The target was the HTH-type transcriptional regulator KmtR from Actinomycetes.

Target sequence: MGKPTTTPARHQPTAAELDHAAAVLHLLADRTRLGIVSLLRDASEMSVGEIAERLDRPLPAVSQHLAKLKSGQLVLARRDGTSIKYRVGGEHVTLLVENLLQHAEHELFADPPHHREQPTLGQSEGSEPTR

Starting antibody Fv, numbered sequentially along its heavy (H:) and light (L:) chains: VH: QVQLVQSGAEVKKPGASVKVSCKASGYVSMFDRQHWVRQAPGQGLEWMGRIAIDNGNTKYAPRLQDRVTMTRDTSTSTVYMELSSLRSEDTAVYYCARDDVILDSSYWGQGTTVTVSS VL: DVVMTQSPLSLPVTLGQPASISCKSSQSEEYKNGIFYFHWFQQRPGQSPRRLIYKVSNRDSGVPDRFSGSGSGTDFTLKISRVEAEDVGVYYCMQDFGPPWTFGQGTRLEIK

Folding the sequences together gives this model.
């Protein structure tokens, strides 16, 4: 076939991939759920009680948020003795939330902190825009 | 980059109330908590309580819970601490402090001296 | 409630020599995640407290690398590899797992 021998610059998403990505974004479209994923970063595991205490949110509300995140595999649950521990579902989920929060920081500051250090990576055309 | 600026020094009589303000600048986060910590002359640090900025939920030190009230005004980014039924042992420097459980930030105000004397 | 016990309470040190401050938490083993929220503060004379170390061993921005924190379980240590004149002040350990914030009594560091 006449395709270039070099690696394509961009993945062409299928309709199913776009539907799945939109569903993931919908599950993250909540301040508390963004906070939960951010809190669980660095491979930390926490119970629902620990998350609720740390975020100062009612335990039933946090439990409902965790159920929603778990339904999309954005967090995973593991039994640890008599408690259930939650962790982020994968490093891509962590990176997605970090990128969203960095974008929000950029929009809210005239001189965002991550630009002052000449951010070490992560700015490109397409998936990592810097321009 | 967050700056906390507190109201000025107060001199009060026993039995009165004092209300100290703490205004934050350059700050946007729903998970911020603002604490009040006091330090009597020559003494250590005593946590008085905190208020969650987003929802206004408070937790107070048990020794003070009957006399302390913390409130916030989100439109001015200002938190207030009111201590009632003042006694001479309430003479202290009162600090506001703010942290963010996601960013691991820590910011402290300059302190407000409250003197309770007859 | 959690009690944080510092030792020593008074620490005279010769300039350029190391210093070490110990802090013990009364909290049980069931709060192992809670020991992750263990911090060290410095209060220079006439100033507000300043956090030096957060989450046991992470230095805050602008804190010199001669400061280090370590510990596990209920025992935590702040070390200064070479004490300088500007290090004079009172040092507090603090625990922030489940309210309230609990401070140690403070360790006064002085130059001998």
């Amino acid at each position: 076939m006449g395709k270039p021998t070099t690696t394509p610059a961009r993945h062409q998403p299928t309709a199913a991939e776009l539907d799945h990505a939109a569903a993931v974004l919908h599950l993250l479209a909540d301040r508390t759920r963004l906070g939960i994923v951010s809190l669980l970063r660095d491979a930390s595991e926490m119970s629902v009680g620990e998350i609720a205490e740390r975020l100062d949110r009612p335990l039933p509300a946090v439990s409902q948020h965790l159920a929603k995140l778990k339904s999309g595999q954005l967090v995973l649950a593991r039994r640890d003795g008599t408690s259930i521990k939650y962790r982020v579902g994968g490093e891509h989920v962590t990176l997605l939330v970090e990128n969203l929060l960095q974008h929000a920081e950029h929009e809210l500051f005239a001189d965002p902190p991550h630009h002052r250090e000449q951010p070490t990576l992560g700015q490109s055309e397409g998936s990592e825009p810097t321009r | 980059q967050v700056q906390l600026v507190q109201s000025g020094a107060e001199v009060k009589k026993p039995g009165a109330s004092v209300k100290v303000s703490c205004k934050a600048s350059g700050y946007v986060s729903m998970f911020d908590r603002q604490h009040w910590v006091r330090q009597a002359p020559g003494q250590g640090l005593e946590w008085m309580g905190r208020i969650a900025i987003d929802n206004g939920n408070t937790k107070y030190a048990p020794r003070l819970q009957d006399r302390v009230t913390m409130t916030r005004d989100t439109s001015t980014s200002t938190v207030y601490m009111e201590l009632s039924s003042l006694r001479s042992e309430d003479t202290a420097v009162y600090y506001c402090a703010r942290d963010d459980v996601i960013l691991d930030s820590s910011y402290w105000g300059q302190g407000t001296t409250v003197t309770v004397s007859s | 409630d959690v009690v944080m016990t510092q030792s020593p309470l008074s620490l005279p040190v010769t300039l350029g020599q190391p210093a070490s401050i110990s802090c013990k938490s009364s909290q049980s083993e069931e709060y192992k995640n809670g020991i992750f929220y263990f911090h060290w503060f410095q209060q220079r004379p006439g100033q507000s407290p300043r956090r030096l170390i957060y989450k046991v061993s992470n230095r805050d921005s602008g804190v010199p690398d001669r400061f280090s924190g370590s510990g596990s379980g209920t025992d935590f240590t702040l070390k200064i590899s070479r004490v300088e004149a500007e290090d004079v002040g009172v040092y507090y350990c603090m625990q922030d797992f489940g309210p309230p914030w609990t401070f140690g009594q403070g360790t006064r560091l002085e130059i001998k």

All structures and binding effects described here were predicted by a model, and none was measured experimentally.

The first round changed H:asparagine 57 to methionine in CDR-H2, where the asparagine had only grazed target Asp56. The substitution was computed to be favorable, and the variant became the parent. In a shifted pose, methionine lay against the target loop of Asp56, Arg57 and Pro58, while H:Arg50 gained a salt bridge to target Glu53. The longer, flexible side chain probably covered loop surface that asparagine could not reach.

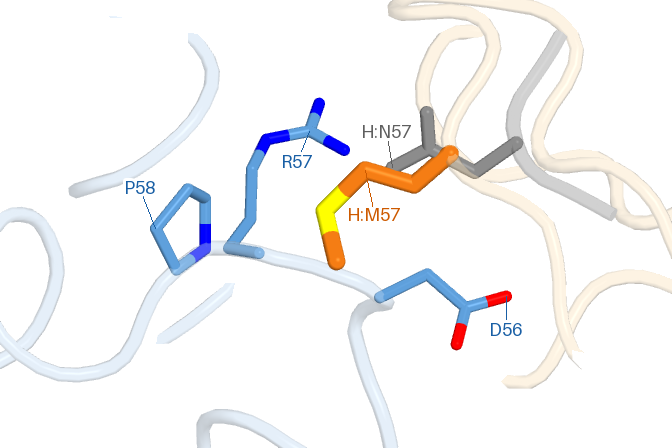
H:asparagine 57 to methionine beside target Asp56, Arg57 and Pro58, with the old side chain gray, the new one orange and target residues blue. Throughout, dashed lines are the polar contacts of just the one model drawn; some don't hold up in repeat predictions, and the text doesn't count them.

Round two combined H:arginine 50 to glycine, H:aspartate 54 to isoleucine and L:tyrosine 37 to aspartate. In CDR-H2, the arginine had formed salt bridges with target Glu53 and Asp56, and the aspartate with target Arg31 and Arg57; the CDR-L1 tyrosine had rested on target Arg54. By the model, this variant was far less likely to bind than the parent. It could not be placed reliably. Lost charge pairing was a plausible cause, although no substitution could be singled out.

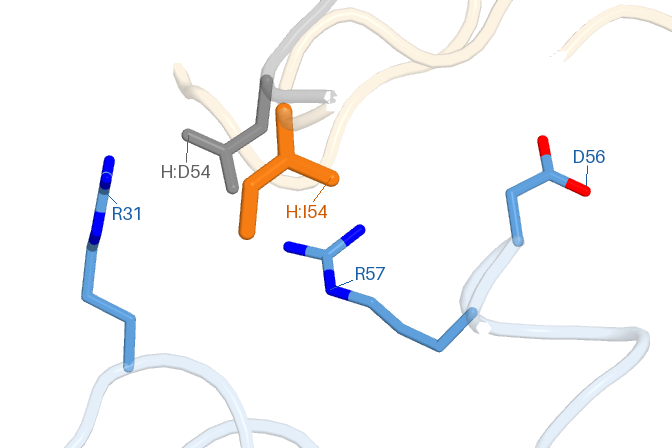
H:aspartate 54 to isoleucine, overlaid on the parent's pose, with target Arg31, Asp56 and Arg57.

Round three changed H:alanine 52 to tyrosine, H:methionine 57 to tyrosine and L:tyrosine 31 to serine. The alanine had touched target Asp56 and the methionine the loop from Asp56 to Pro58, whereas L:Tyr31 had no stable partner. The combination was computed to be strongly unfavorable. No dependable pose emerged, so crowding of the loop by two aromatic rings remained a conjecture.

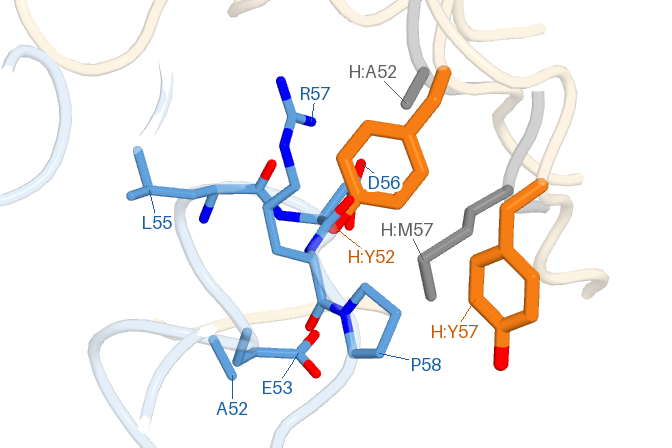
H:alanine 52 to tyrosine and H:methionine 57 to tyrosine, overlaid on the parent's pose, with target Ala52, Glu53 and Leu55 through Pro58.

Next came H:phenylalanine 31 to tyrosine, H:aspartate 54 to glycine and L:aspartate 96 to lysine. The CDR-H1 phenylalanine had lain against the target's helical residues Arg31, Gly35 and Leu55. H:Asp54 had paired with target Arg31 and Arg57, and L:Asp96, in CDR-L3, with target Arg54. Binding became much less likely by the model, which found no convincing arrangement. Removing two acids and adding a positive charge probably suited these arginines poorly, though the tyrosine may also have contributed.

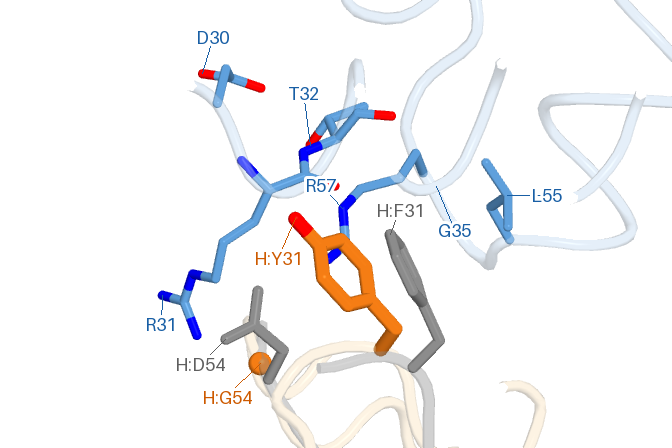
H:phenylalanine 31 to tyrosine and H:aspartate 54 to glycine, overlaid on the parent's pose, near target Arg31, Gly35, Leu55 and Arg57.

Round five changed only H:lysine 59 to glutamine, at a CDR-H2 position that had formed a salt bridge with target Glu53. This was computed to be highly unfavorable, and the complex could no longer be modelled with confidence. Because glutamine can hydrogen-bond but is neutral, the result suggested that the lysine's charge mattered.

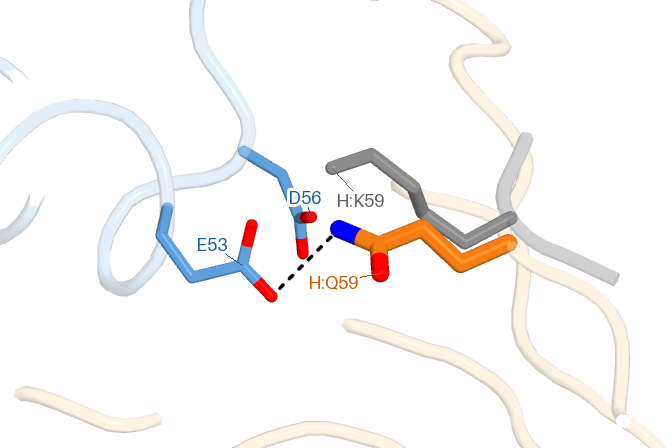
H:lysine 59 to glutamine, with target Glu53 and Asp56.

Round six changed H:arginine 50 to tyrosine. Besides pairing with target Glu53 and Asp56, the arginine had hydrogen-bonded to the Glu53 backbone. The model rated the variant less likely to bind, and the parent was kept. Tyrosine leaned on target Asp56 and hydrogen-bonded to it, and H:Arg33 picked up contacts with both acidic residues, but H:Met57 lost target Arg57 and Pro58. A neutral ring apparently could not replace a cation spanning two carboxylates.

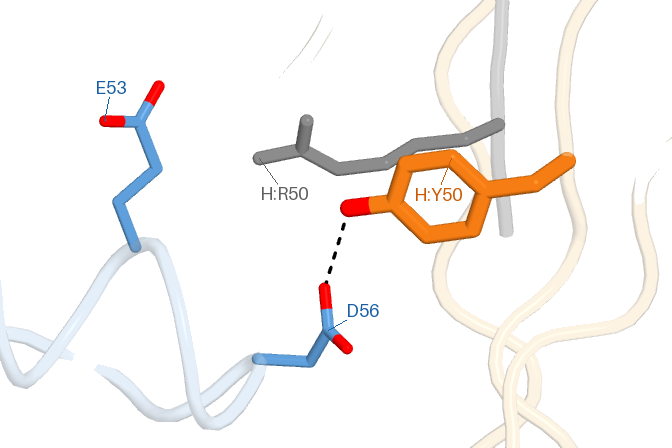
H:arginine 50 to tyrosine, with target Glu53 and Asp56.

In round seven, L:tyrosine 31 to proline altered a CDR-L1 residue with no lasting target contact. The substitution was computed to be roughly neutral and was not retained. Although the pose moved, proline also found no steady partner, suggesting that this side chain contributed little.

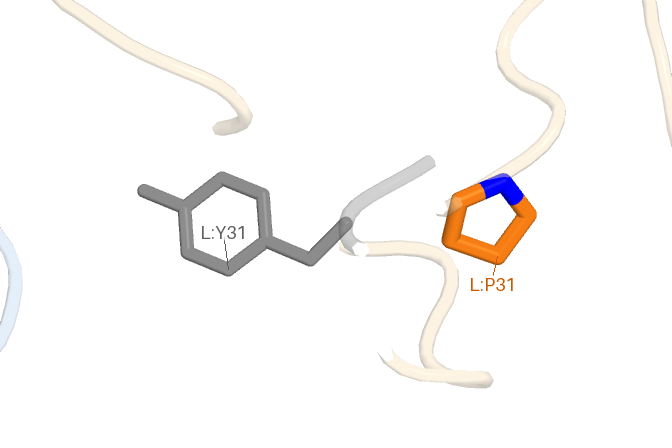
L:tyrosine 31 to proline, with the parent overlaid on the new pose and no target residue near enough to draw.

Round eight changed L:asparagine 33 to arginine in the same loop, where the asparagine had touched target Ala43 and Met46. The variant was more likely to bind, by the model, and became the parent. Arginine merely brushed target Ser44, while elsewhere H:Tyr27 gained contact with target Phe109. These contacts did not clearly explain the gain, although acidic Asp42 and Glu45 in that target loop may have favored a positive charge.

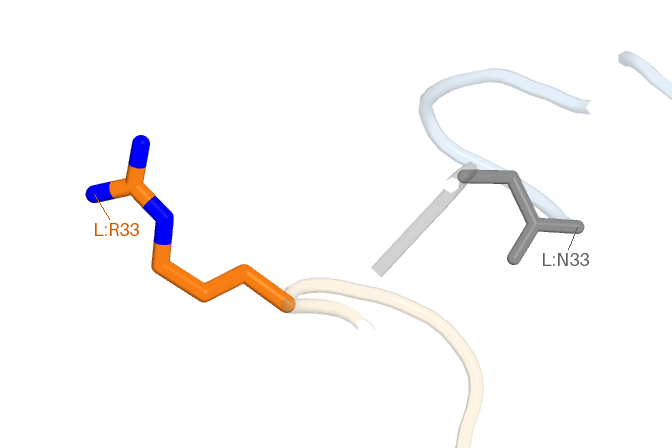
L:asparagine 33 to arginine, with the previous parent overlaid on the new pose and no target residue near enough to draw.

Round nine changed H:valine 101 to proline in CDR-H3, where valine had rested against target Arg54. Binding was about as likely as before, by the model, so the parent stood. Proline kept that contact in a shifted pose. H:Arg33 gained a hydrogen bond to the target Arg54 backbone and H:Ile102 reached target Leu55, but H:Tyr27 left target Leu108 and Phe109. The gains and losses may have cancelled.

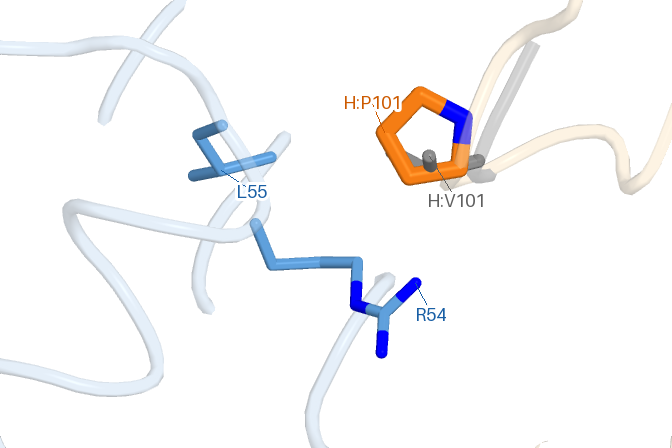
H:valine 101 to proline, with target Arg54 and Leu55.

Round ten changed H:valine 28 to threonine, at a CDR-H1 position without persistent target contact. The computed effect was essentially neutral, and the substitution was not kept. Threonine likewise made no stable contact, which probably explained the tolerance. The pose shifted and H:Tyr27 lost target Phe109, suggesting that this contact mattered little.

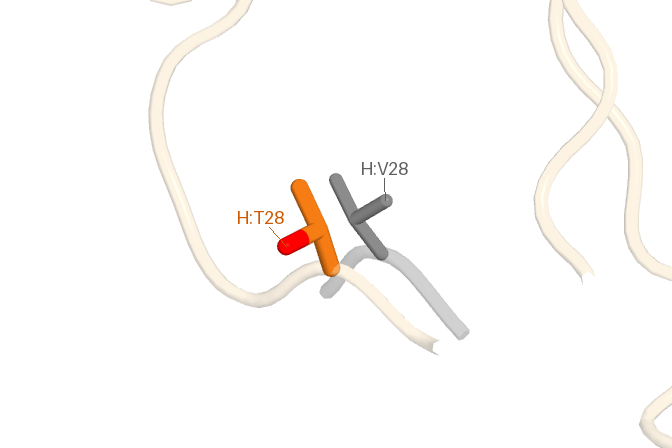
H:valine 28 to threonine, with no target residue near enough to draw.

Round eleven brought together H:methionine 57 to valine, L:arginine 33 to asparagine and L:phenylalanine 97 to glycine. In the parent, the methionine had covered target Asp56 and Arg57, while the arginine and phenylalanine had skimmed target Ser44 and Arg54, respectively. The set was computed to be unfavorable. Valine reached only Asp56 and glycine had no steady partner, although the restored asparagine met Ser44 and formed a backbone hydrogen bond. Undoing two earlier favorable substitutions probably contributed, but their effects could not be separated from the glycine's.

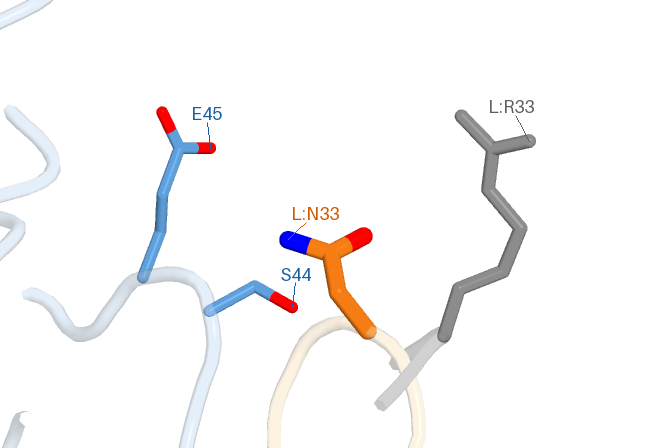
L:arginine 33 to asparagine, with target Ser44 and Glu45.

Round twelve combined H:valine 28 to threonine, H:methionine 30 to isoleucine and H:methionine 57 to valine. H:Val28 had no regular partner, H:Met30 had touched target Arg31, and H:Met57 target Asp56 and Arg57. By the model, the variant was less likely to bind. In the altered pose, threonine stayed unengaged and isoleucine kept Arg31, but valine again lost Arg57. This recurrence suggested, without isolating the cause, that valine was too short to cover the loop.

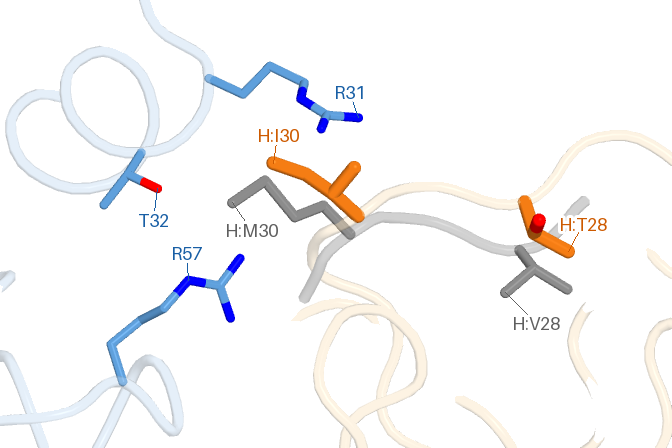
H:methionine 30 to isoleucine and H:valine 28 to threonine, with target Arg31, Thr32 and Arg57.

Round thirteen changed H:methionine 30 to phenylalanine, H:valine 101 to proline and L:phenylalanine 97 to valine. The methionine had contacted target Arg31, and the other two target Arg54, L:Phe97 only faintly. Together they were computed to be favorable, and all three entered the parent.

As the pose adjusted, H:Phe30 lay against target Arg31 and Arg57 and made a backbone hydrogen bond to the latter, while the other two positions kept their contacts. H:Arg33 gained a salt bridge to target Asp56, and the gains and losses of round nine recurred. Aromatic rings pack well against arginine, and proline alone had been neutral, so H:Phe30 was a plausible contributor, though it was never tested alone.

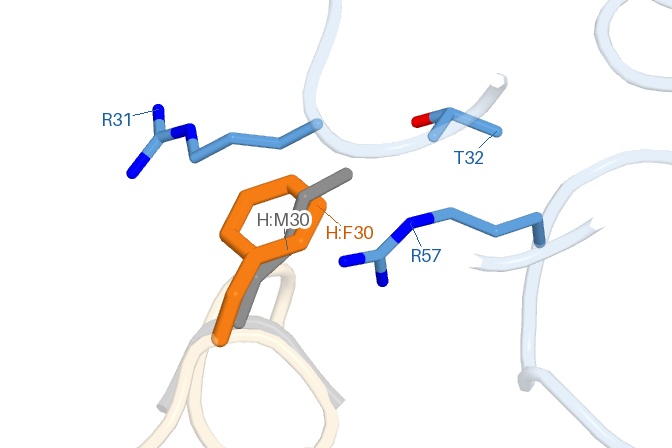
H:methionine 30 to phenylalanine, with target Arg31, Thr32 and Arg57.

Round fourteen changed H:asparagine 55 to tyrosine in CDR-H2, where the asparagine had hydrogen-bonded to the backbone of target Asp56. The model judged binding far less likely. Tyrosine lay on target Arg57 and Pro58 without that bond, and the shifted pose separated H:Met57 from Asp56. New contacts of H:Phe31 with target Thr32 and L:Ile35 with target Ala43 did not compensate, perhaps because the small amide had held the two loops in register.

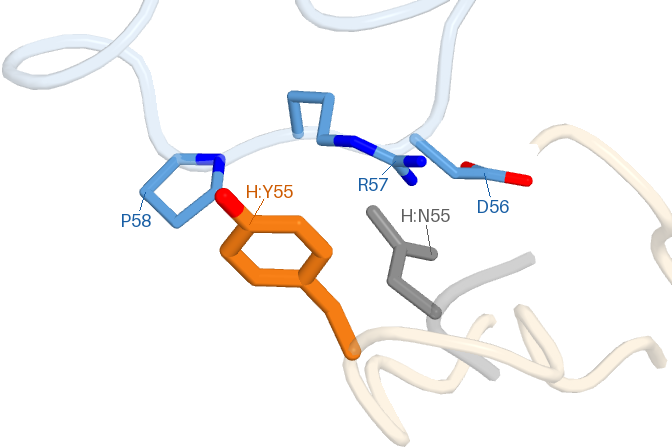
H:asparagine 55 to tyrosine, with target Asp56, Arg57 and Pro58.

Round fifteen combined H:arginine 33 to asparagine, H:lysine 59 to arginine and L:aspartate 96 to glutamate. H:Arg33, in CDR-H1, had engaged target Asp56 and the backbone of target Arg54, despite lying near that arginine's like charge. The lysine had paired with target Glu53, and the aspartate with target Arg54. The result was computed to be strongly unfavorable, with no trustworthy pose. Two substitutions preserved charge, so altered salt-bridge geometry, the loss of H:Arg33, or both may have been responsible.

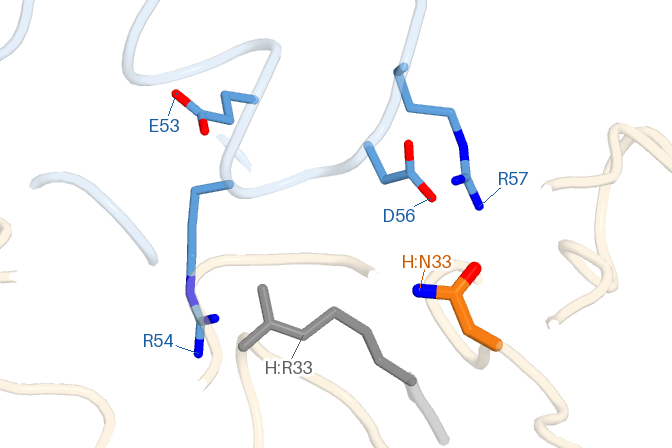
H:arginine 33 to asparagine, with target Glu53, Arg54, Asp56 and Arg57.

The best design was therefore that of round thirteen, carrying H:Phe30, H:Met57, H:Pro101, L:Arg33 and L:Val97. By the model it was far more likely to bind than the starting Fv, and its interface was predicted with moderate confidence.

Final sequence: VH: QVQLVQSGAEVKKPGASVKVSCKASGYVSFFDRQHWVRQAPGQGLEWMGRIAIDNGMTKYAPRLQDRVTMTRDTSTSTVYMELSSLRSEDTAVYYCARDDPILDSSYWGQGTTVTVSS VL: DVVMTQSPLSLPVTLGQPASISCKSSQSEEYKRGIFYFHWFQQRPGQSPRRLIYKVSNRDSGVPDRFSGSGSGTDFTLKISRVEAEDVGVYYCMQDVGPPWTFGQGTRLEIK

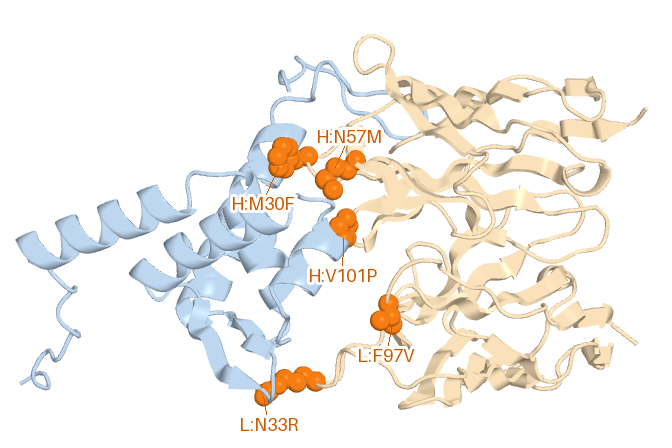
The final complex, with the target pale blue, the binder pale orange and side chains differing from the start as orange spheres.

Overall, the predictions favored a binder that matched the mixed charges from target Glu53 to Arg57. Basic H:Arg33, H:Arg50 and H:Lys59 met the acidic pair Glu53 and Asp56, while acidic L:Asp96 and H:Asp54 met Arg54 and Arg57, respectively. At the periphery, L:Arg33 paired with target Glu45 in the final model, although it also lay near target Arg78.

Around these charges, the predictions favored a small hydrogen-bonding amide at H:55 and a long, flexible, nonpolar side chain at H:57. The best design also placed aromatic rings at H:30 and H:31 against target Arg57, L:Tyr37 and H:Pro101 against target Arg54, and hydrophobic H:Ile102 against target Gly35, Ser38, Leu39 and Leu55. The substitutions tested alone at H:28, H:101 and L:31 made little difference. The model disfavored neutral replacements at H:50 and H:59 and tyrosine at H:55 and, with less certain attribution, combinations that removed the interface aspartates, shortened H:Met57 or added bulky rings to CDR-H2.